Side-chain replacements in a nanobody against an actinomycete carrier domain-containing protein

Target, a carrier domain-containing protein from Actinomycetes (possibly a single domain of it): METPDVRAVVTGTTAEVLGVDQADLHGAAALTDLPTFSSFRIVEIVERVEEELDTEVEASELTPDNLSRLDTLIALFERTLNADGVPG

Starting nanobody (VHH): DVQLVESGGGLVQPGGSLRLSCAASGFRFGLYNMSWFRQAPGKEREFIGAILPVTLNIYYAVSEKGRFTISRDNSKNTLYLQMNSLRPEDTAVYYCAASTDDKPELPPSEVLYWGQGTLVTVSS

Modelled complex:
């Protein structure tokens, strides 16, 4: 019933997992430019955001373009929730 | 169930080329470091190279630079190995592998999922 704040959840989780301040996160051109980025960390980010939002990203949407930047990662989860019938 | 299914192996003449494919299912391919290994008769499994899931950085084993090209298509859940200028010493079973470890040369112990392998025989 209540609509989650997708931007806040994705941003907060990403900052926490990568061990950076949100200001540093917003200042980076891409998540892949941050020194703590890794395959292990992006898996953790995706899984924790899915758990928080009670959703699952389609495997075909897990592409470099969708996962490499904060803005595209947010948009990915916004699309995922819209496909589940949860207006964002 | 996780499956990694290699294909494209076979008998080829020295100097020939083969393209191997690895079809992945049962896990979210786009989140994984994907790699190729090979095992020649009587030898241990040997790392060939890896391609990272988001940065798409490619690491090759030092010994095989220039003849092999790794690529992936995350939208099709498929990993590829293009092998050119094949030599008899390239004869081996070739394995697809998946891991979340980003090490430049991934040891076999860090692999989470293995394929069943595809045989490549280079012989005149």
């Amino acid at each position: 019933m209540e609509t989650p704040d997708v931007r806040a959840v994705v941003t907060g989780t990403t900052a926490e997992v990568l061990g950076v301040d949100q200001a540093d996160l917003h200042g980076a051109a891409a998540l892949t430019d941050l020194p703590t980025f890794s395959s292990f960390r992006i898996v953790e980010i995706v899984e924790r955001v899915e758990e928080e939002l009670d959703t699952e990203v389609e495997a075909s949407e897990l592409t470099p373009d969708n996962l490499s930047r904060l803005d595209t990662l947010i948009a990915l989860f916004e699309r995922t929730l819209n496909a589940d019938g949860v207006p964002g | 169930d996780v499956q990694l299914v290699e294909s494209g192996g076979g008998l080829v003449q020295p100097g020939g080329s083969l393209r191997l494919s690895c079809a992945a299912s049962g896990f979210r391919f786009g989140l994984y470091n994907m790699s190729w290994f090979r095992q020649a008769p009587g030898k241990e499994r040997e790392f060939i190279g890896a391609i990272l899931p988001v940065t798409l950085n490619i690491y090759y084993a030092v010994s095989e630079k220039g003849r092999f090209t790794i690529s992936r298509d995350n939208s099709k859940n498929t990993l590829y190995l293009q092998m050119n200028s094949l030599r008899p010493e390239d004869t081996a079973v070739y394995y697809c592998a998946a891991s979340t470890d980003d090490k430049p040369e991934l040891p076999p112990s860090e692999v989470l999922y293995w394929g069943q392998g595809t045989l490549v025989t280079v012989s005149s």

Residues are numbered sequentially along each chain, without an antibody numbering scheme. All structures and binding outcomes here are computed predictions, not measurements.

The site is largely helical. The target offers nonpolar side chains at Phe37, Phe40, Ile42, Val43, Leu62, Pro64 and Leu67, hydroxyl groups at Thr32, Ser38, Ser39 and Ser68, and a negative charge at Glu50.

In CDR1 of the starting binder, Arg28 forms a salt bridge with target Glu50, hydrogen-bonds to the backbone of target Val57 and lies against target Leu62, while Leu31 meets target Val43 and Leu62. In CDR2, Pro53 rests on target Ser39, Val54 on target Phe37, Leu67 and Ser68, and Thr55 on target Thr32 and Phe37. Binder Leu56 and framework Asn74 both touch target Pro64. In CDR3, Asp102 sits against target Ser38 and Ser39 and hydrogen-bonds to the latter's side chain and backbone. Each design is made from, and compared with, the best one so far, called the baseline.

1. Arg28Trp/Leu31Trp/Thr100Ile scores far below the starting design, which remains the baseline. The variant cannot be placed reliably on the target, so its contacts are unknown. Tryptophan cannot reproduce the salt bridge from binder Arg28 to target Glu50, and a bulky ring at position 31 may crowd target Val43 and Leu62. Binder Thr100 only grazes the target in the baseline. The effects of the three replacements cannot be separated.

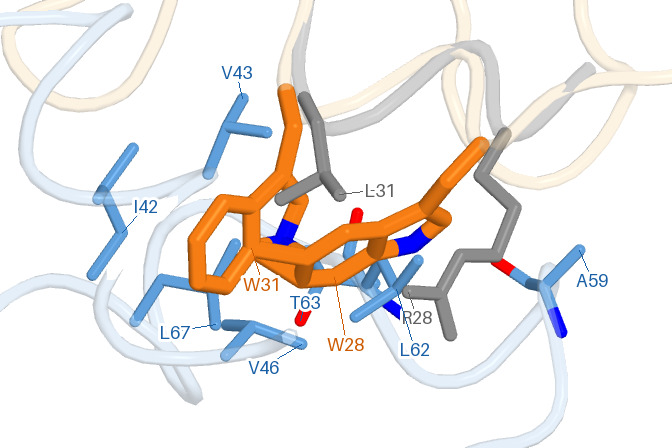
Leu31Trp and Arg28Trp overlaid on the baseline pose, with old side chains in gray, new ones in orange, and target residues, including Val43, Val46 and Leu62, in blue. The close-ups each come from a single predicted structure, whose polar contacts are dashed; only those that persist from model to model count as bonds in the text.

2. Arg28Lys/Leu31Thr/Pro53Arg ranks far lower than the baseline and is not kept. No dependable binding arrangement emerges. Lysine retains the charge at binder position 28 but lacks arginine's broad hydrogen-bonding group, and threonine offers target Val43 and Leu62 less nonpolar surface than leucine does. Arginine also puts a long side chain where a compact proline meets target Ser39. Any of these changes could contribute.

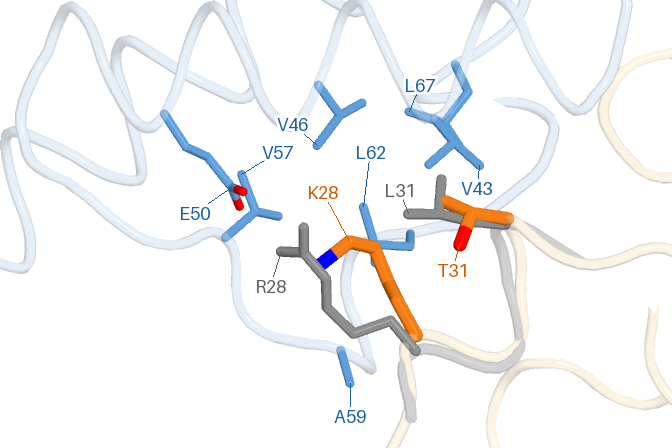
Arg28Lys and Leu31Thr overlaid on the baseline pose, near target Val43, Glu50, Val57 and Leu62.

3. Val54Ile/Thr55Tyr/Leu56Glu scores above the starting design and becomes the baseline. The binder shifts, and its Ile54 lies against target Leu62, Pro64 and Leu67, a suitable setting for an aliphatic side chain. Tyr55 keeps threonine's contacts with target Thr32 and Phe37, extends to target Ser39 and Pro64, and hydrogen-bonds to target Ser68. Binder Glu56 gives up leucine's contact with target Pro64 and finds no lasting partner. Elsewhere, binder Pro53 reaches target Val43, Arg28 trades target Leu62 for the target's own Glu56, and Asp102 gains target Phe40 while losing its hydrogen bonds to target Ser39. The wider coverage by CDR2 may help, but no single replacement can be credited.

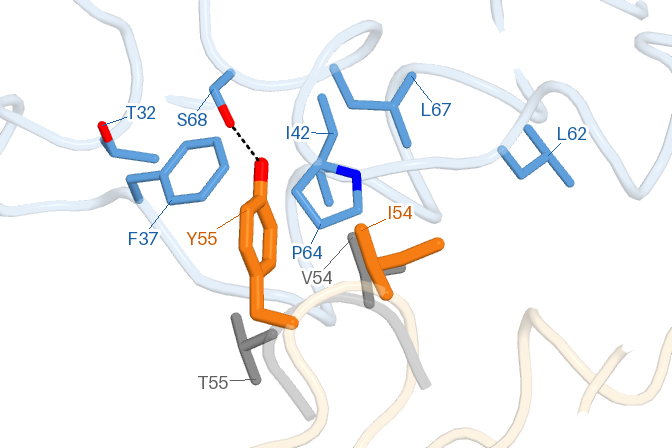
Val54Ile and Thr55Tyr, with the previous binder overlaid on the new pose, near target Thr32, Phe37, Pro64, Leu67 and Ser68.

4. With Glu56Leu, predicted binding is much weaker, and the baseline keeps its glutamate. Restoring the original leucine leaves the binder without a reliable pose. The contacts do not explain this, since binder Glu56 has no steady partner on the target. The comparison does show that glutamate is preferred to leucine alongside Ile54 and Tyr55, so a residue can matter without a visible contact.

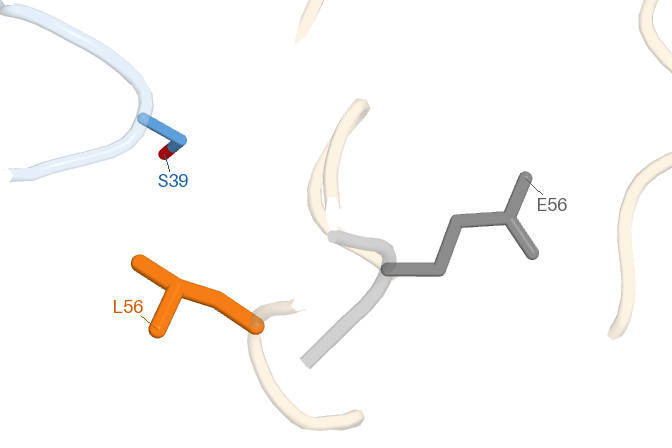
Glu56Leu overlaid on the baseline pose, with target Ser39.

5. Leu52Arg/Ile54Val/Tyr55Thr ranks worse than the baseline and is set aside. Binder Arg52 lies against target Phe40, whereas leucine only brushes target Ser39. Val54 touches target Ile42 and Leu67 but loses isoleucine's contacts with Leu62 and Pro64. Thr55 meets target Phe37 and hydrogen-bonds to target Ser39, giving up tyrosine's wider reach and its bond to target Ser68. New contacts elsewhere, including binder Asn33 with target Phe40 and Arg28 with target Leu62, apparently do not compensate.

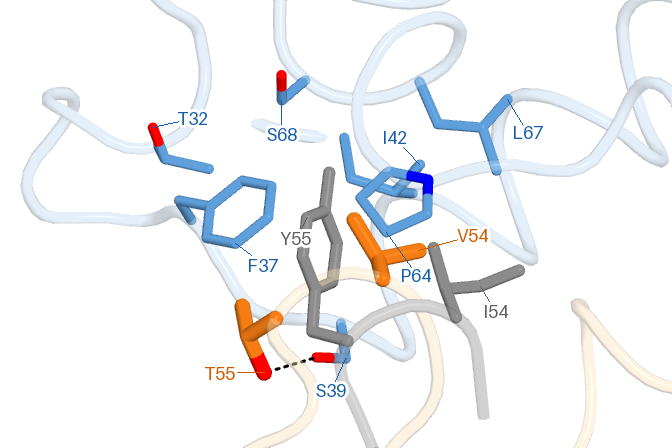
Tyr55Thr and Ile54Val beside target Phe37, Ser39, Ile42, Leu67 and Ser68.

6. Arg28Gly/Ile54Leu/Thr100Ile is expected to hurt binding greatly, so the baseline stands. The modelled complex is too uncertain for contacts to be assigned. Glycine removes the side chain that pairs with target Glu50 and may loosen CDR1. Leucine changes the branching at binder position 54, and isoleucine removes the hydroxyl at position 100. The lost salt bridge is a plausible cause, though it is not isolated.

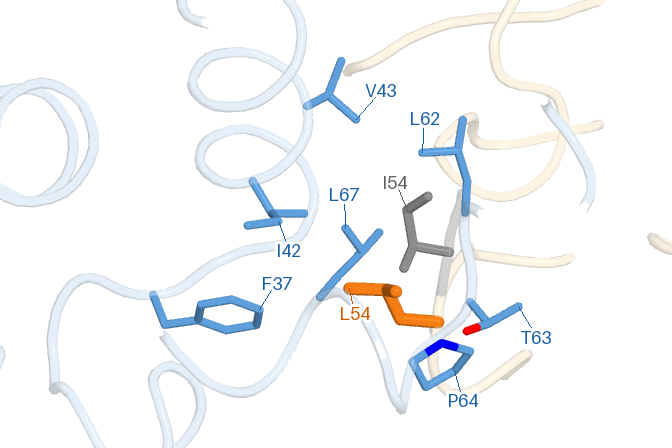
Ile54Leu among target Phe37, Ile42, Leu62, Pro64 and Leu67.

7. Tyr55Thr alone scores far below the baseline, and tyrosine stays. Of the ring's contacts, threonine retains only target Thr32, and the hydrogen bond to target Ser68 disappears. The binder also moves: its Ile54 exchanges target Leu62 for Ile42, its Pro53 leaves target Val43, and its Glu56 reaches target Pro64. With Pro53 and Ile54 as neighbors, the large aromatic side chain appears to support the baseline pose.

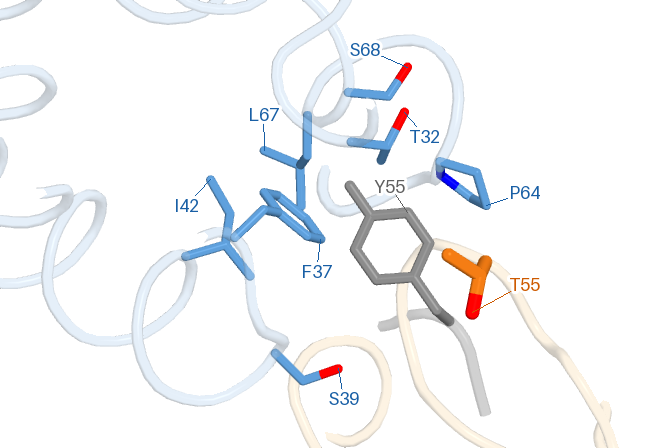
Tyr55Thr with target Thr32, Phe37, Ser39, Pro64 and Ser68.

8. Pro53Ser ranks higher and is carried into a new baseline. Proline rests on target Ser39 and Val43, whereas serine merely grazes target Pro64, so the benefit is probably indirect. Freeing the backbone from proline's ring may let CDR2 settle differently. In the shifted pose, binder Asn33 hydrogen-bonds to target Ser39, Arg28 returns to target Leu62, Ile54 moves from target Leu62 to Phe37, and Tyr55 leaves target Pro64.

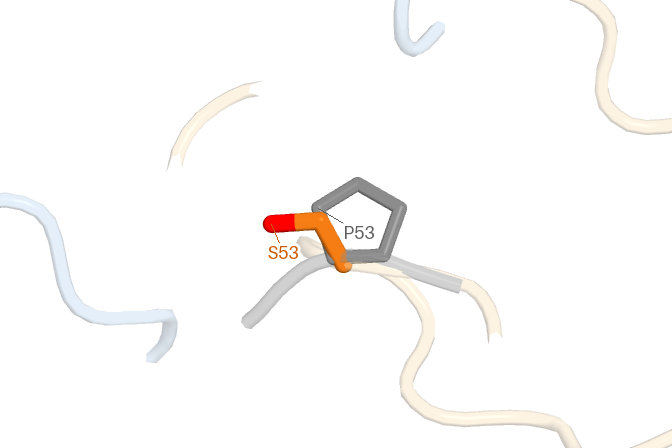
Pro53Ser, with the previous binder overlaid on the new pose and no target residue close enough to be drawn.

9. Predicted binding is far weaker for Arg28Gln/Tyr55Phe/Thr100Phe, which is dropped. It yields no trustworthy pose. Glutamine removes the charge facing target Glu50. Phenylalanine at binder position 55 lacks the hydroxyl of tyrosine, a residue that now hydrogen-bonds to the backbone of target Phe37. At position 100, a ring may be too large for the space where threonine now meets target Ser39 and Phe40.

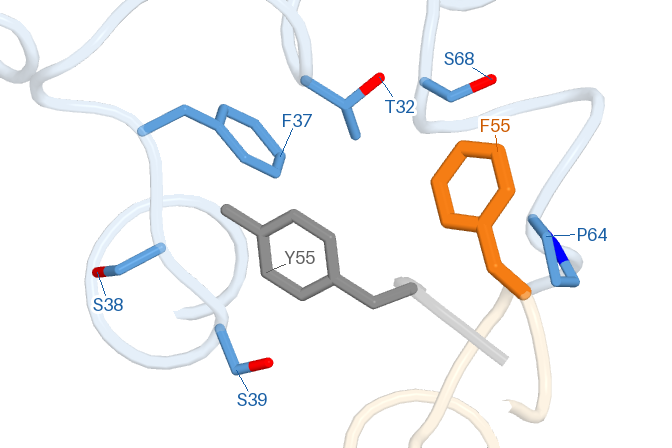
Tyr55Phe overlaid on the baseline pose, near target Thr32, Phe37, Ser38 and Ser39.

10. Arg28Lys/Glu56Gly/Thr100Asn ranks far worse, leaving the baseline unchanged. The binder's position becomes uncertain. All the replaced residues touch the target in the baseline: Arg28 at target Glu50 and Leu62, binder Glu56 at target Pro64, and Thr100 at target Ser39 and Phe40. A positive charge at position 28 is not enough to preserve this combination, although lysine itself may not be at fault.

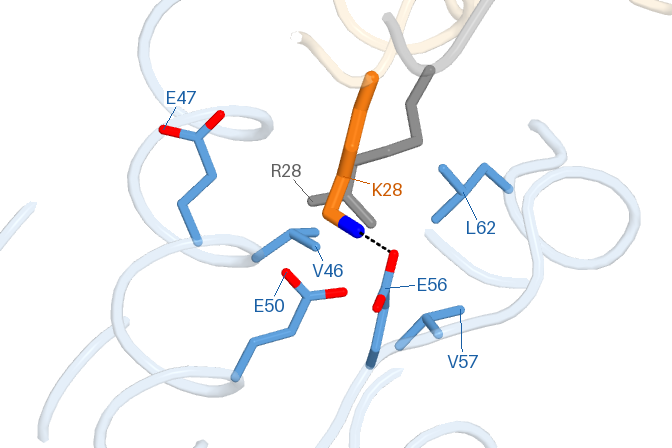
Arg28Lys near target Glu47, Glu50, Val57 and Leu62.

11. Thr100Ile by itself scores far below the baseline and is rejected. Binder Thr100 fits against target Ser39 and Phe40, but with isoleucine no reliable complex is found. Both side chains branch at the beta carbon, which suggests that the added bulk or the lost hydroxyl is responsible. The same replacement may have contributed in designs 1 and 6, so those losses cannot simply be assigned to Arg28.

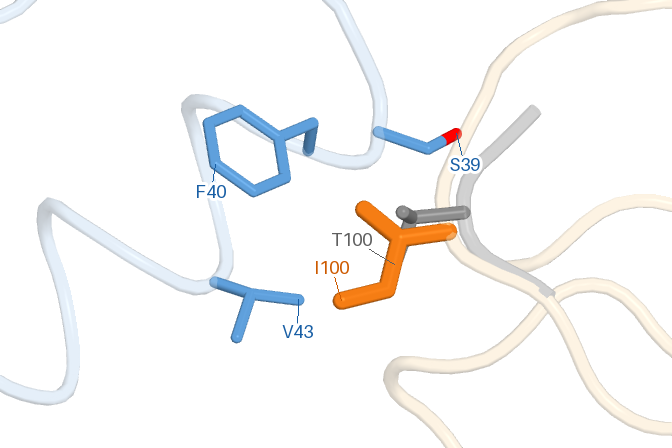
Thr100Ile overlaid on the baseline pose, beside target Ser39, Phe40 and Val43.

12. Ser53Arg is expected to hurt substantially, and serine is retained. Although binder Ser53 hardly touches the target, the arginine variant has no well-defined placement. A long, charged side chain may not fit where CDR2 approaches the target. Sparse contact evidently need not mean that a position has room for a larger residue.

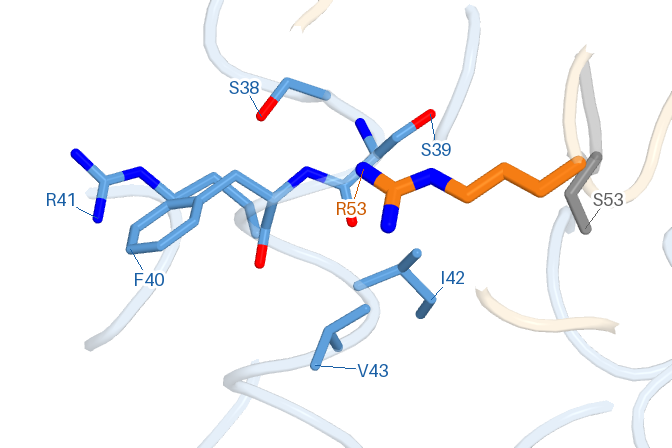
Ser53Arg overlaid on the baseline pose, beside the target segment from Ser38 to Val43.

13. Thr100Ile/Asp102Tyr ranks far lower, and neither replacement is kept. The variant's contacts cannot be established. In the baseline, binder Asp102 hydrogen-bonds to the side chain and backbone of target Ser39, a role that suits a short carboxylate and that tyrosine is unlikely to fill. Because Thr100Ile alone already causes a large loss, the cost of Asp102Tyr remains unknown.

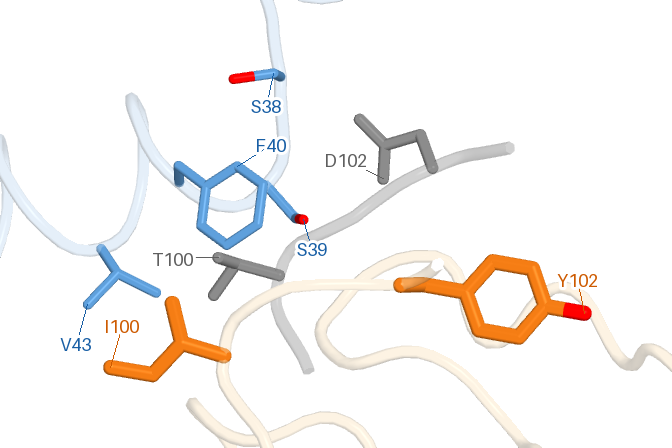
Thr100Ile and Asp102Tyr with target Ser38, Ser39, Phe40 and Val43.

14. Glu56Met scores about level with the baseline, which keeps glutamate. Either side chain at binder position 56 rests against target Pro64. A negative charge therefore seems unnecessary in this setting. Both residues are flexible and unbranched through the gamma carbon, which might distinguish them from the leucine of design 4, although that comparison uses a different baseline.

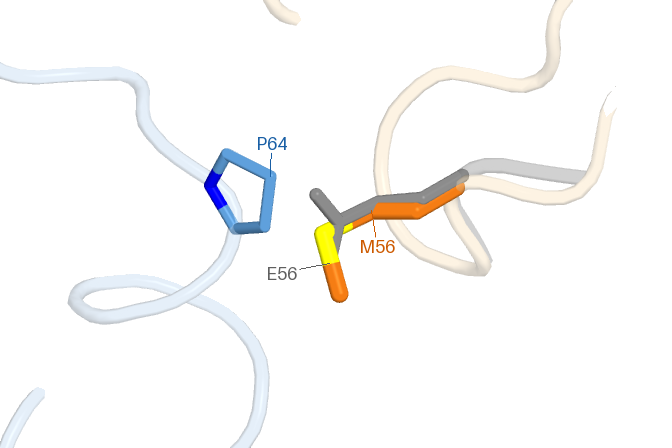
Glu56Met beside target Pro64.

15. For Arg28Asn/Ser53Leu, predicted binding is much weaker, and the baseline holds. Binder Asn28 still touches target Leu62, but a neutral hydrogen bond replaces the salt bridge to target Glu50. Leu53 makes fuller contact with target Pro64 than serine does, and Thr100 gains target Val43. The loss despite this extra packing may reflect the missing charge pair, the larger residue at position 53, or both.

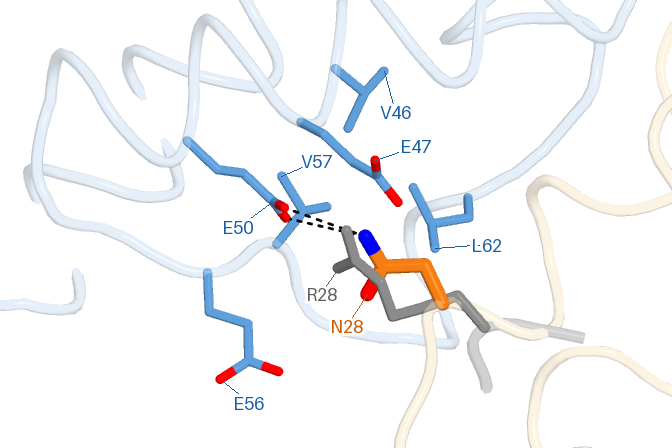
Arg28Asn near target Glu50, Val57 and Leu62.

16. Ile54Val/Tyr55Thr ranks better and becomes the baseline. Binder Val54 keeps isoleucine's contacts with target Phe37, Ile42 and Leu67 and adds target Ser68. Thr55 touches only target Thr32, giving up target Phe37 and Ser38, while binder Arg28 regains its hydrogen bond to the backbone of target Val57. The smaller pair may let the binder seat more comfortably. Context appears decisive: the same pair ranks worse with Arg52 and Pro53 in design 5, and Thr55 ranks far worse with Pro53 and Ile54 in design 7.

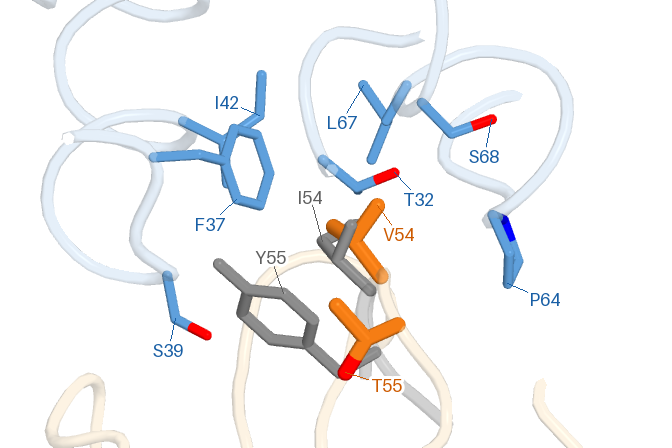
Ile54Val and Tyr55Thr with target Thr32, Phe37, Ile42, Leu67 and Ser68.

17. Arg28Trp/Asn33Tyr/Ser53Lys scores far below the baseline and is not adopted. No credible pose is obtained. Tryptophan forfeits the salt bridge to target Glu50, tyrosine replaces the small amide that hydrogen-bonds to target Ser39, and lysine lengthens binder position 53. The last change resembles the unfavorable Ser53Arg, but the individual contributions are unresolved.

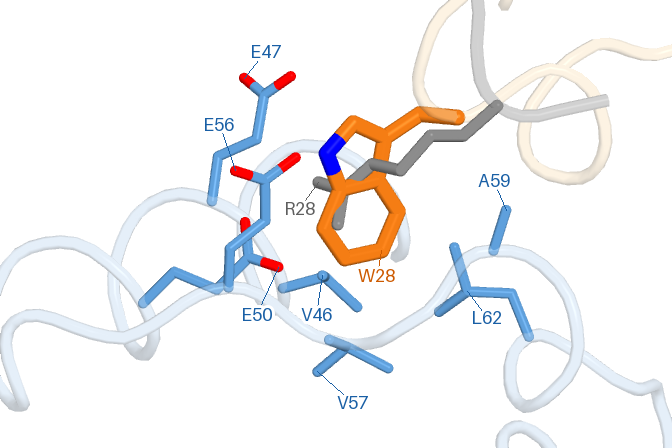
Arg28Trp overlaid on the baseline pose, near target Glu50, Val57 and Leu62.

The best design overall is design 16: DVQLVESGGGLVQPGGSLRLSCAASGFRFGLYNMSWFRQAPGKEREFIGAILSVTENIYYAVSEKGRFTISRDNSKNTLYLQMNSLRPEDTAVYYCAASTDDKPELPPSEVLYWGQGTLVTVSS

Its predicted binding is far stronger than that of the starting nanobody. Positions 54 and 55 have returned to their original residues, so the net change is only Pro53Ser/Leu56Glu.

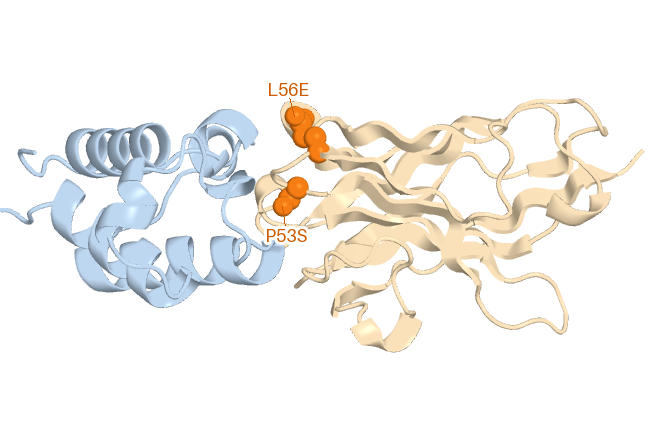
The whole final complex, with the target in pale blue, the binder in pale orange, and the changed side chains, Ser53 and Glu56, as orange spheres.

The predictions favor a binder that covers this target's nonpolar patch with modest aliphatic side chains and places polar partners around it. Binder Leu31 covers target Val43 and Leu62, and Val54 covers target Phe37, Ile42 and Leu67. Arginine at position 28 combines a salt bridge to target Glu50, a hydrogen bond to the target Val57 backbone and contact with target Leu62. Every design that replaces it ranks far lower, though none replaces it alone. Around target Ser39 and Phe40, the best model uses short polar residues: binder Asn33 and Asp102 hydrogen-bond to the serine, while Thr100 lies against the phenylalanine and forms a backbone-to-backbone hydrogen bond with it.

In CDR2, the predictions favor a small serine at position 53 and, once it is present, valine and threonine at positions 54 and 55. Glutamate and methionine serve about equally at binder position 56, against target Pro64. The clearest replacements to avoid are isoleucine at 100, arginine at 53 and, at least beside Pro53, Ile54 and Tyr55, leucine at 56. Added bulk or contact does not reliably improve predicted binding, and each CDR2 side chain is best judged together with its neighbors.